# Minibinder substitutions against a polymerase beta nucleotidyltransferase domain

The target was a polymerase beta nucleotidyltransferase domain-containing protein from the Parcubacteria group.

Target sequence: MKEADKNKIAEIMENHGVIVGYLFGSVMRGTMGPRSDIDVAVFFDNTQIPETEQFKETLALSADIAQAFSVENVDVINLNSQTNPVLRYEAVVNGEAIFVKDPSVKTQLARAILREYENTRYLRETSYRILREQIKSGLFGRAPVKSQSYVSTQ

Starting binder: MSEEERRKVEEVIRELSEEYGVPEDFVRQFWLILAKQNPELKKGYGLRVFKHLFEEALYYYLQ

In silico complex, binder last:
């Protein structure tokens, strides 16, 4: 994703009362198009956007981004209300902060998310074990040559 | 599980298969095993959690 595109998304975030906003997921998947996915996570200013209004605001923010980039799929994650530690980690730690109105809020959010993520250790270790066992089984553990190497008939 | 929920799961499976060049059946089996042990993943944002866990596990395996 181009820097100008990130600046445009940040502008839209600011207009919707966002304090800190992130771009995450598969946003670097080439040129923007109708089937491109844009995933953003935002922390709203509760004094501007009360909690009871934030769902409506996520829909408005999603619509504005979708229109600005002519895409159908824009997911907006509300960090004020989202409680899943894995999702919050994916958005904030693996994502890119593209709008920061208050750096202290960004720091506090990151600290809380890292702390919460440690509580998911069992789930993450389970996923690692599942993957390794599938690969070792041989039935599902080998990528088909056709999916990673084209043969002449494709 | 509803037909709409199954469709959404299959969309994520296809997306991961295409992105990482692995068979859909590999991704589907990962989902089935994970969701059986962690049924909460079938609700809400569980599919995004599933996507994260698959990507992280693959990243660590390839190290």
């Amino acid at each position: 994703m181009k820097e100008a595109d990130k600046n445009k998304i940040a502008e839209i975030m600011e207009n919707h009362g966002v304090i800190v906003g992130y771009l995450f997921g598969s946003v670097m998947r080439g040129t923007m198009g109708p089937r491109s996915d844009i995933d953003v996570a935002v922390f709203f200013d509760n004094t501007q956007i009360p909690e009871t209004e934030q769902f409506k605001e996520t829909l408005a923010l999603s619509a504005d981004i979708a229109q600005a980039f002519s895409v159908e799929n824009v997911d907006v994650i509300n960090l004020n209300s989202q409680t899943n530690p894995v999702l919050r980690y994916e958005a904030v730690v693996n994502g890119e902060a593209i709008f920061v109105k208050d750096p202290s809020v960004k720091t506090q959010l990151a600290r809380a998310i890292l702390r919460e993520y440690e509580n998911t250790r069992y789930l993450r270790e389970t996923s690692y074990r599942i993957l390794r066992e599938q690969i070792k089984s041989g039935l599902f553990g080998r990528a088909p040559v056709k999916s990673q190497s084209y043969v002449s008939t494709q | 599980m509803s037909e709409e929920e199954r469709r959404k799961v299959e969309e994520v499976i296809r997306e991961l298969s295409e992105e990482y060049g692995v068979p859909e059946d590999f991704v589907r089996q990962f989902w089935l095993i994970l969701a059986k042990q962690n049924p909460e993943l079938k609700k809400g944002y569980g599919l995004r959690v599933f996507k994260h866990l698959f990507e992280e596990a693959l990243y660590y395996y390839l190290q």

All structures and outcomes were computed, and none was measured experimentally.

## p.Glu15Arg and p.Glu19Ile

In the starting binder, the first template, both helix 1 glutamates formed salt bridges with target Arg29. The mutant was predicted to be a loser for binding. It could not be placed reliably, perhaps because both negative charges were gone and a positive one had arrived.

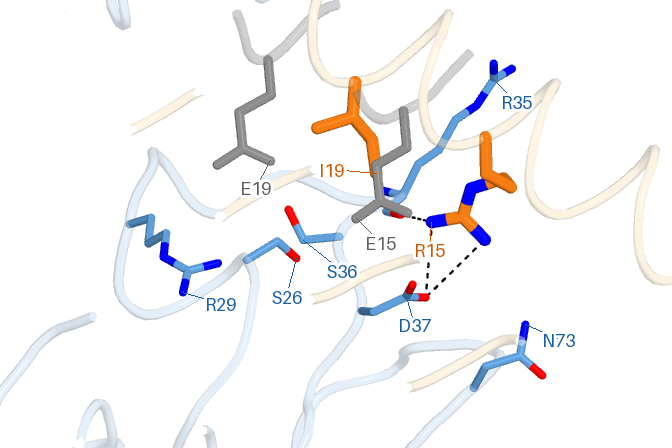
The p.Glu15Arg and p.Glu19Ile sites near target Arg29, with old side chains gray, new ones orange and target residues blue. Only one of the repeated predictions is pictured each time, with dashes for its possible hydrogen bonds; the discussion ignores those that don't recur across predictions.

## p.Glu56Asn

Binder Glu56, in helix 3, hydrogen-bonded to target Tyr117 and Tyr128 and lay against Arg124. The mutant was expected to bind more strongly and became the template. The binder shifted: Asn56 hydrogen-bonded to target Asn84 and touched Val86, binder Arg48 and His52 reached target Thr83, and Glu19 lost its salt bridge. The shorter, neutral amide probably suited this polar loop.

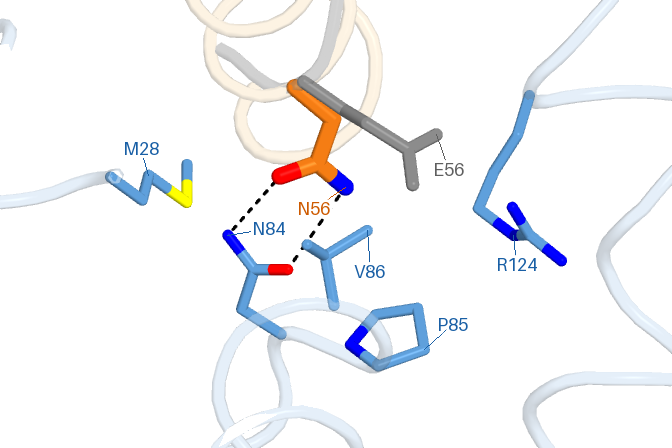
The p.Glu56Asn site by target Asn84 and Val86, with the old binder laid onto the new pose.

## p.Glu55Asp

Binder Glu55 only grazed target Met28, Met32 and Asn84. Predicted binding went down against the template. Asp55 brushed target Thr31 and Met32, while binder Tyr20 and Leu58 lost Met32, suggesting an indirect cost.

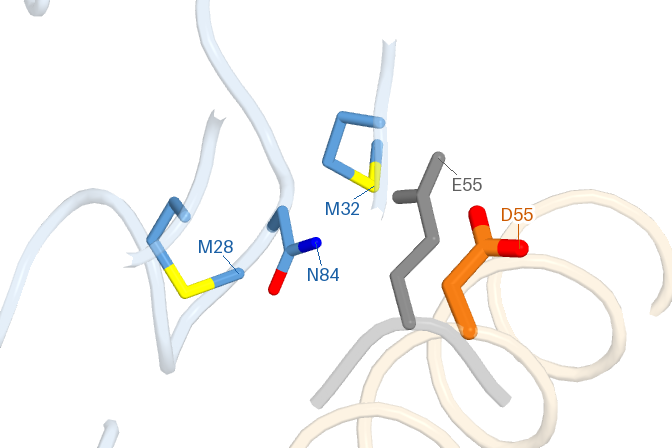
The p.Glu55Asp site near target Met28, Met32 and Asn84.

## p.Gln37Leu and p.Asn56Lys

Binder Gln37, in helix 2, hydrogen-bonded to target Arg129, and Asn56 to target Asn84. The prediction made this pair a heavy loser, with no dependable pose. Leucine's side chain cannot hydrogen-bond and lysine is long and charged, so either could have been responsible.

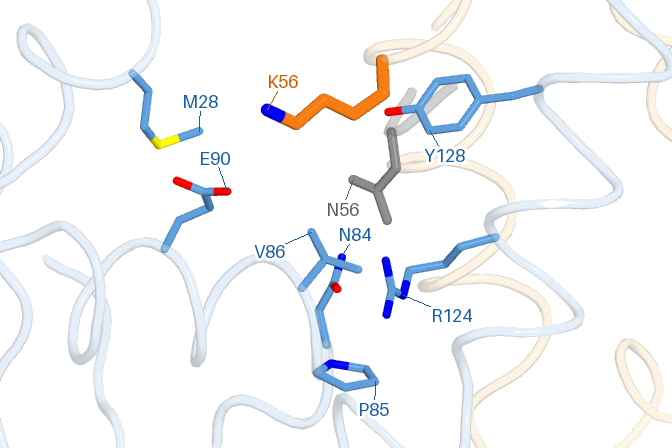
The p.Asn56Lys site near target Asn84, Val86 and Arg124.

## p.His52Gln and p.Tyr60His

In helix 3, binder His52 hydrogen-bonded to target Thr83 and the Asn84 backbone, while Tyr60 rested on target Tyr128. Stronger binding was predicted, and the mutant became the template. Gln52 kept the Thr83 bond and still touched Asn84, and His60 stayed on Tyr128. These similar contacts did not explain the gain or show which substitution supplied it.

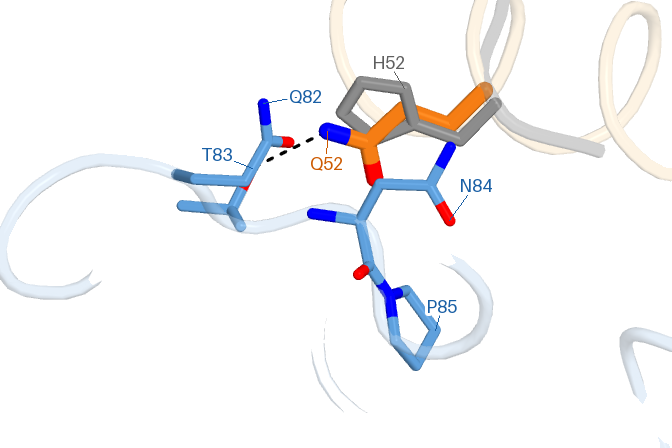
The p.His52Gln site beside target Thr83 and Asn84.

## p.Phe30Asn, p.Ile33Val and p.Leu41Ile

Binder Phe30, in helix 2, packed against target Ser127, Ile130 and Leu131, with a backbone hydrogen bond to Gln134. Binder Ile33 touched target Ile130, and loop residue Leu41 touched target Leu123. Computed binding fell sharply, and the pose became uncertain. Reduced cover of the target's hydrophobic helix face was a plausible cause, though no substitution was isolated.

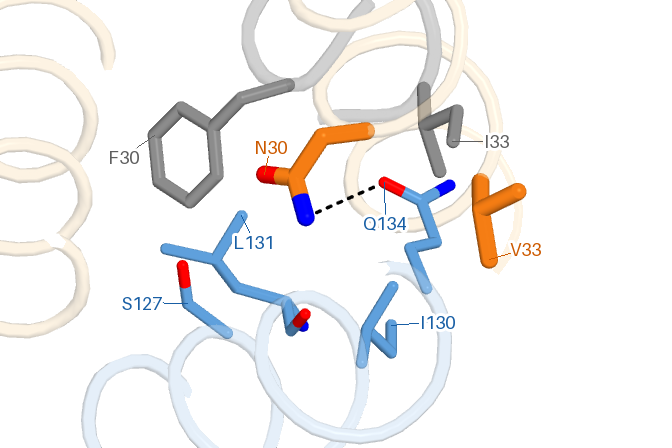
The p.Phe30Asn and p.Ile33Val sites by target Ile130 and Leu131.

## p.Leu53Ala

Binder Leu53, in helix 3, contacted target Leu123, Arg124 and Ser127. The model rated this substitution neutral for binding, and the template stayed. Ala53 merely skimmed Ser127, and binder Asn38 and Leu41 lost target Leu123, while Phe54 gained target Leu131. Leucine's bulk appeared dispensable.

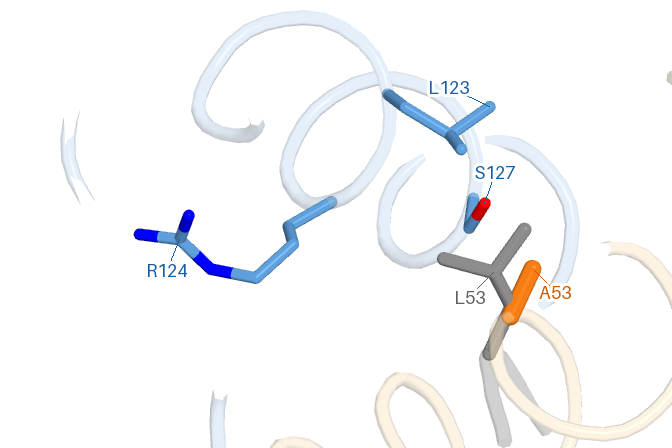
The p.Leu53Ala site facing target Leu123, Arg124 and Ser127.

## p.Ala57Asn

Binder Ala57 sat against target Ser127, Tyr128 and Leu131. The mutant was expected to bind far more weakly than the template. No trustworthy pose emerged, probably because a larger, polar side chain did not fit this snug site.

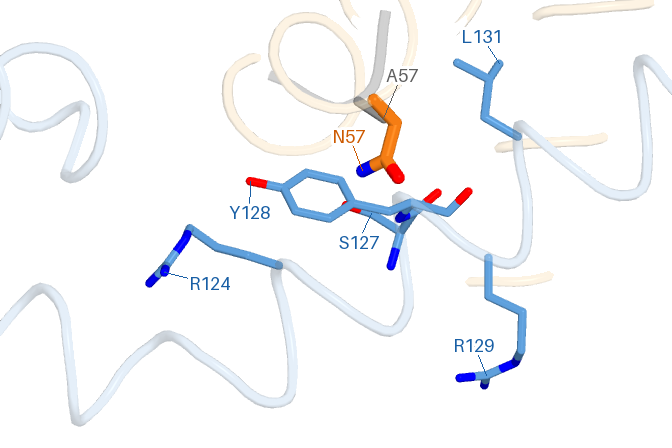
The p.Ala57Asn site by target Ser127, Tyr128 and Leu131, with the mutant laid onto the template's pose.

## p.Gln52Leu, p.Glu55Asp and p.Leu62Ile

Binder Gln52 hydrogen-bonded to target Thr83, Glu55 skimmed target Met28 and Met32, and Leu62 touched target Thr31. Predicted binding dropped steeply. Leu52 lay against target Asn84 and Pro85, Asp55 and Ile62 made no lasting contact, and binder Arg48 also lost its Thr83 bond. Losing both Thr83 bonds likely mattered, although Asp55 had already been unfavorable alone.

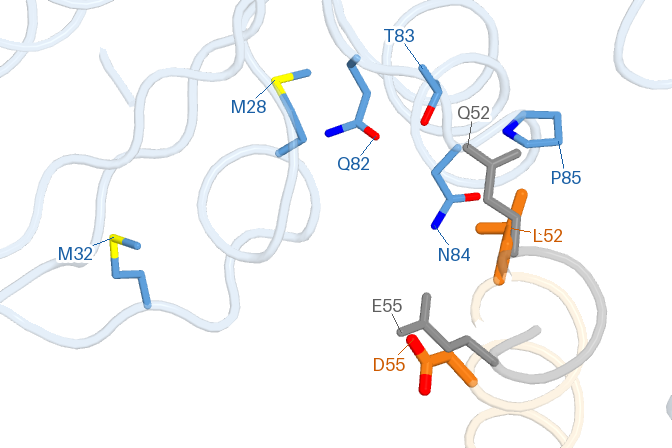
The p.Gln52Leu and p.Glu55Asp sites near target Thr83, Asn84 and Met32.

## p.Glu55Gln and p.Asn56Asp

Binder Glu55 lay loosely by target Met28 and Met32, and Asn56 engaged target Asn84 and Val86. This pair came out a major loser for predicted binding. Gln55 had no stable contact and Asp56 kept both partners, but binder Tyr59 lost target Val27, Val86 and Glu90. Moving the negative charge to position 56 may have disturbed this patch, though either substitution could have contributed.

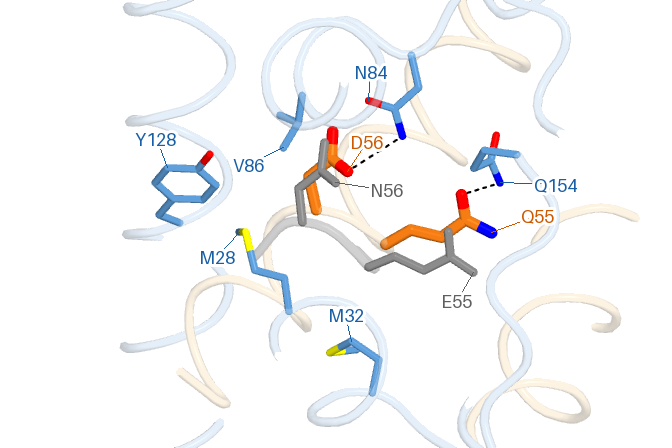
The p.Glu55Gln and p.Asn56Asp sites near target Met28, Asn84 and Val86.

## p.Leu53Ser and p.Leu62Val

Binder Leu53 touched target Leu123, Arg124 and Ser127, and Leu62 touched target Thr31. Binding was expected to be on par with the template, which was retained. Both smaller residues made only glancing contacts, while binder Gln37 gained target Thr126 and Tyr61 gained target Leu131. Neither leucine seemed essential.

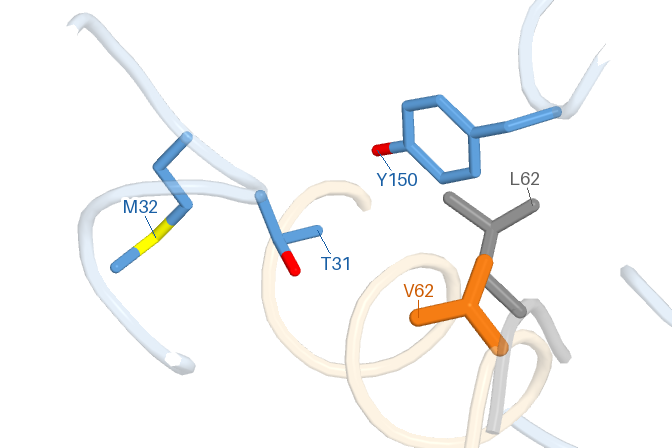
The p.Leu62Val site beside target Thr31 and Met32.

## p.Phe26Tyr, p.Phe30Leu and p.Ala57Met

Binder Phe26, in helix 2, nestled against target Leu131, Gln134, Ile135 and Phe140, and Phe30 and Ala57 also met Leu131. Modelled binding went far down, without a credible pose. An added hydroxyl, a lost ring and extra bulk could each have disrupted this shared hydrophobic cluster.

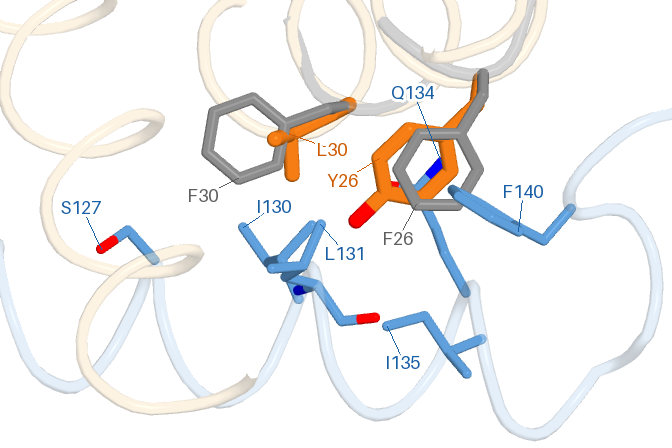
The p.Phe26Tyr and p.Phe30Leu sites by target Leu131 and Phe140, with the mutant laid onto the template's pose.

## p.Phe30Tyr and p.Arg48Glu

Binder Phe30 covered target Ser127, Ile130 and Leu131, and Arg48, in helix 3, hydrogen-bonded to target Thr83. The pair was a predicted loser for binding. Tyr30 gained a hydrogen bond to Ser127 but lost Leu131, and Glu48 had no persistent contact. The new bond apparently did not repay those losses.

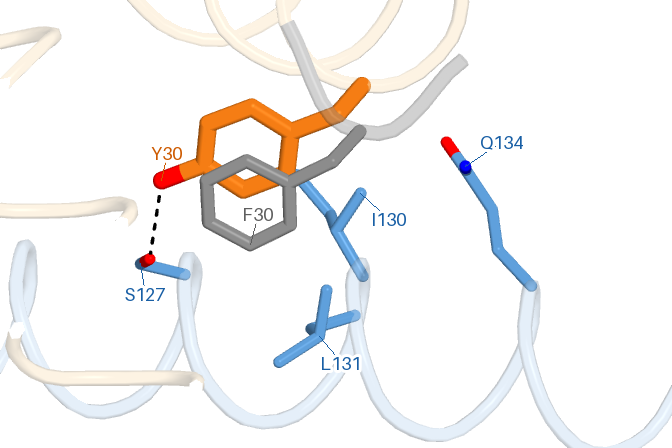
The p.Phe30Tyr site by target Ser127, Ile130 and Leu131.

## p.Trp31Tyr, p.Leu53Ala and p.Tyr59Asn

Binder Trp31 had no regular target contact, and Leu53 met target Leu123, Arg124 and Ser127. Binder Tyr59 touched target Val27, Met28, Met32 and Val86 and hydrogen-bonded to Glu90. The mutant was predicted to bind more strongly and became the template.

Tyr31 remained out of contact, Ala53 grazed Ser127 and Asn59 grazed Met28. Binder Leu34, however, gained target Leu123, Thr126 and Ser127, so smaller side chains may have let helix 2 settle more closely. Ala53 alone had been neutral, which pointed to the other substitutions or the combination.

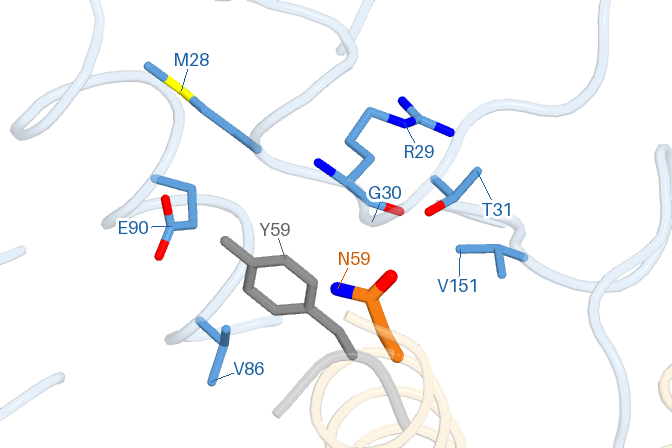
The p.Tyr59Asn site near target Met28, Val86 and Glu90.

## p.Tyr20Trp, p.Pro23Thr and p.Asn56Thr

Binder Tyr20 had no stable contact, loop residue Pro23 brushed target Phe140 and Gly141, and Asn56 hydrogen-bonded to target Asn84. Computed binding fell far below the template's. Trp20 stayed clear of the target, Thr23 skimmed Phe140, and Thr56 touched target Pro85, Arg124 and Tyr128 without the Asn84 bond. That missing bond or a loop loosened by losing proline could have been the cause.

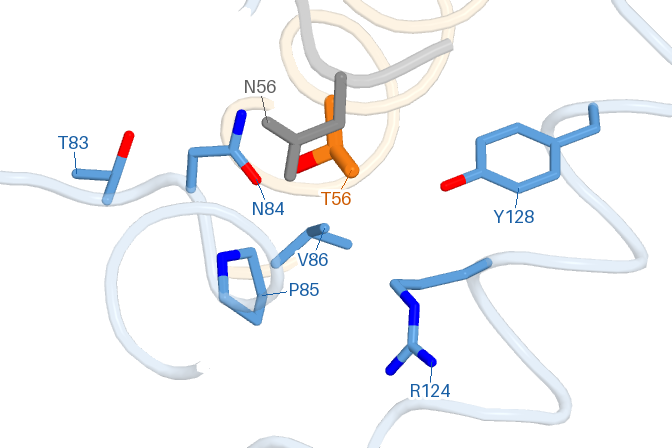
The p.Asn56Thr site near target Asn84, Pro85 and Tyr128.

## p.Phe30Leu

Binder Phe30 still lay across target Ser127, Ile130 and Leu131. The substitution was predicted to be a severe loser for binding, and no reliable placement was found. Leucine is also hydrophobic, so the ring's size and flat shape probably mattered.

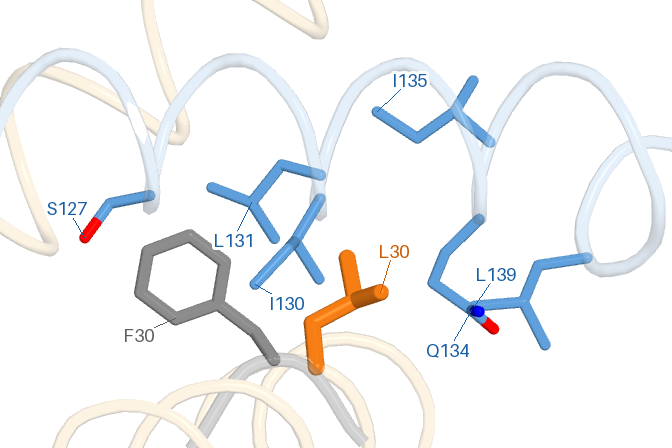
The p.Phe30Leu site by target Ser127, Ile130 and Leu131.

## What the predictions favored

The best design carried p.Trp31Tyr, p.His52Gln, p.Leu53Ala, p.Glu56Asn, p.Tyr59Asn and p.Tyr60His. It had a confidently modelled interface and far better predicted binding than the start.

Final binder: MSEEERRKVEEVIRELSEEYGVPEDFVRQFYLILAKQNPELKKGYGLRVFKQAFENALNHYLQ

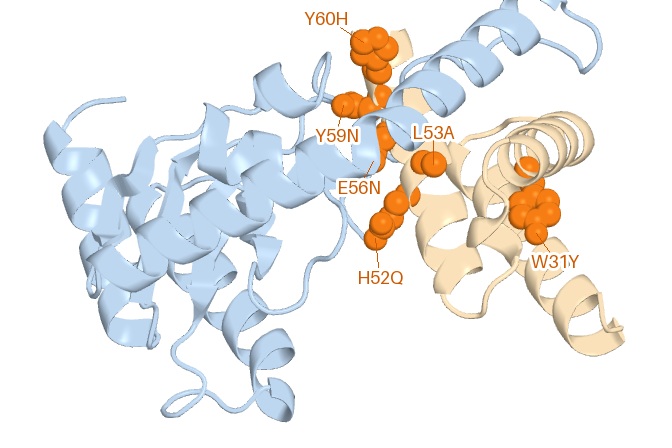
The final complex, with the target pale blue, the binder pale orange and side chains differing from the start as orange spheres.

The predictions favored hydrophobic cover of the target surface from Leu123 to Phe140, supplied by binder Phe26, Phe30, Ile33, Leu34, Leu58 and Tyr61, with a small Ala57 fitting against the helix. Single substitutions directly supported Phe30 and Ala57, while the others rested on contacts or combined changes.

At the target's Thr83 and Asn84 loop, they favored hydrogen-bonding side chains: binder Arg48, Gln52 and especially the short, neutral Asn56. Binder Gln37 and Asn38 added bonds to target Arg129 and Thr126, and positions 53 and 59 did not need bulk. The changes to avoid were replacing Phe30, enlarging Ala57, shortening Glu55 to aspartate and, less certainly, putting a charge at position 56 or removing the hydrogen bonds to Thr83.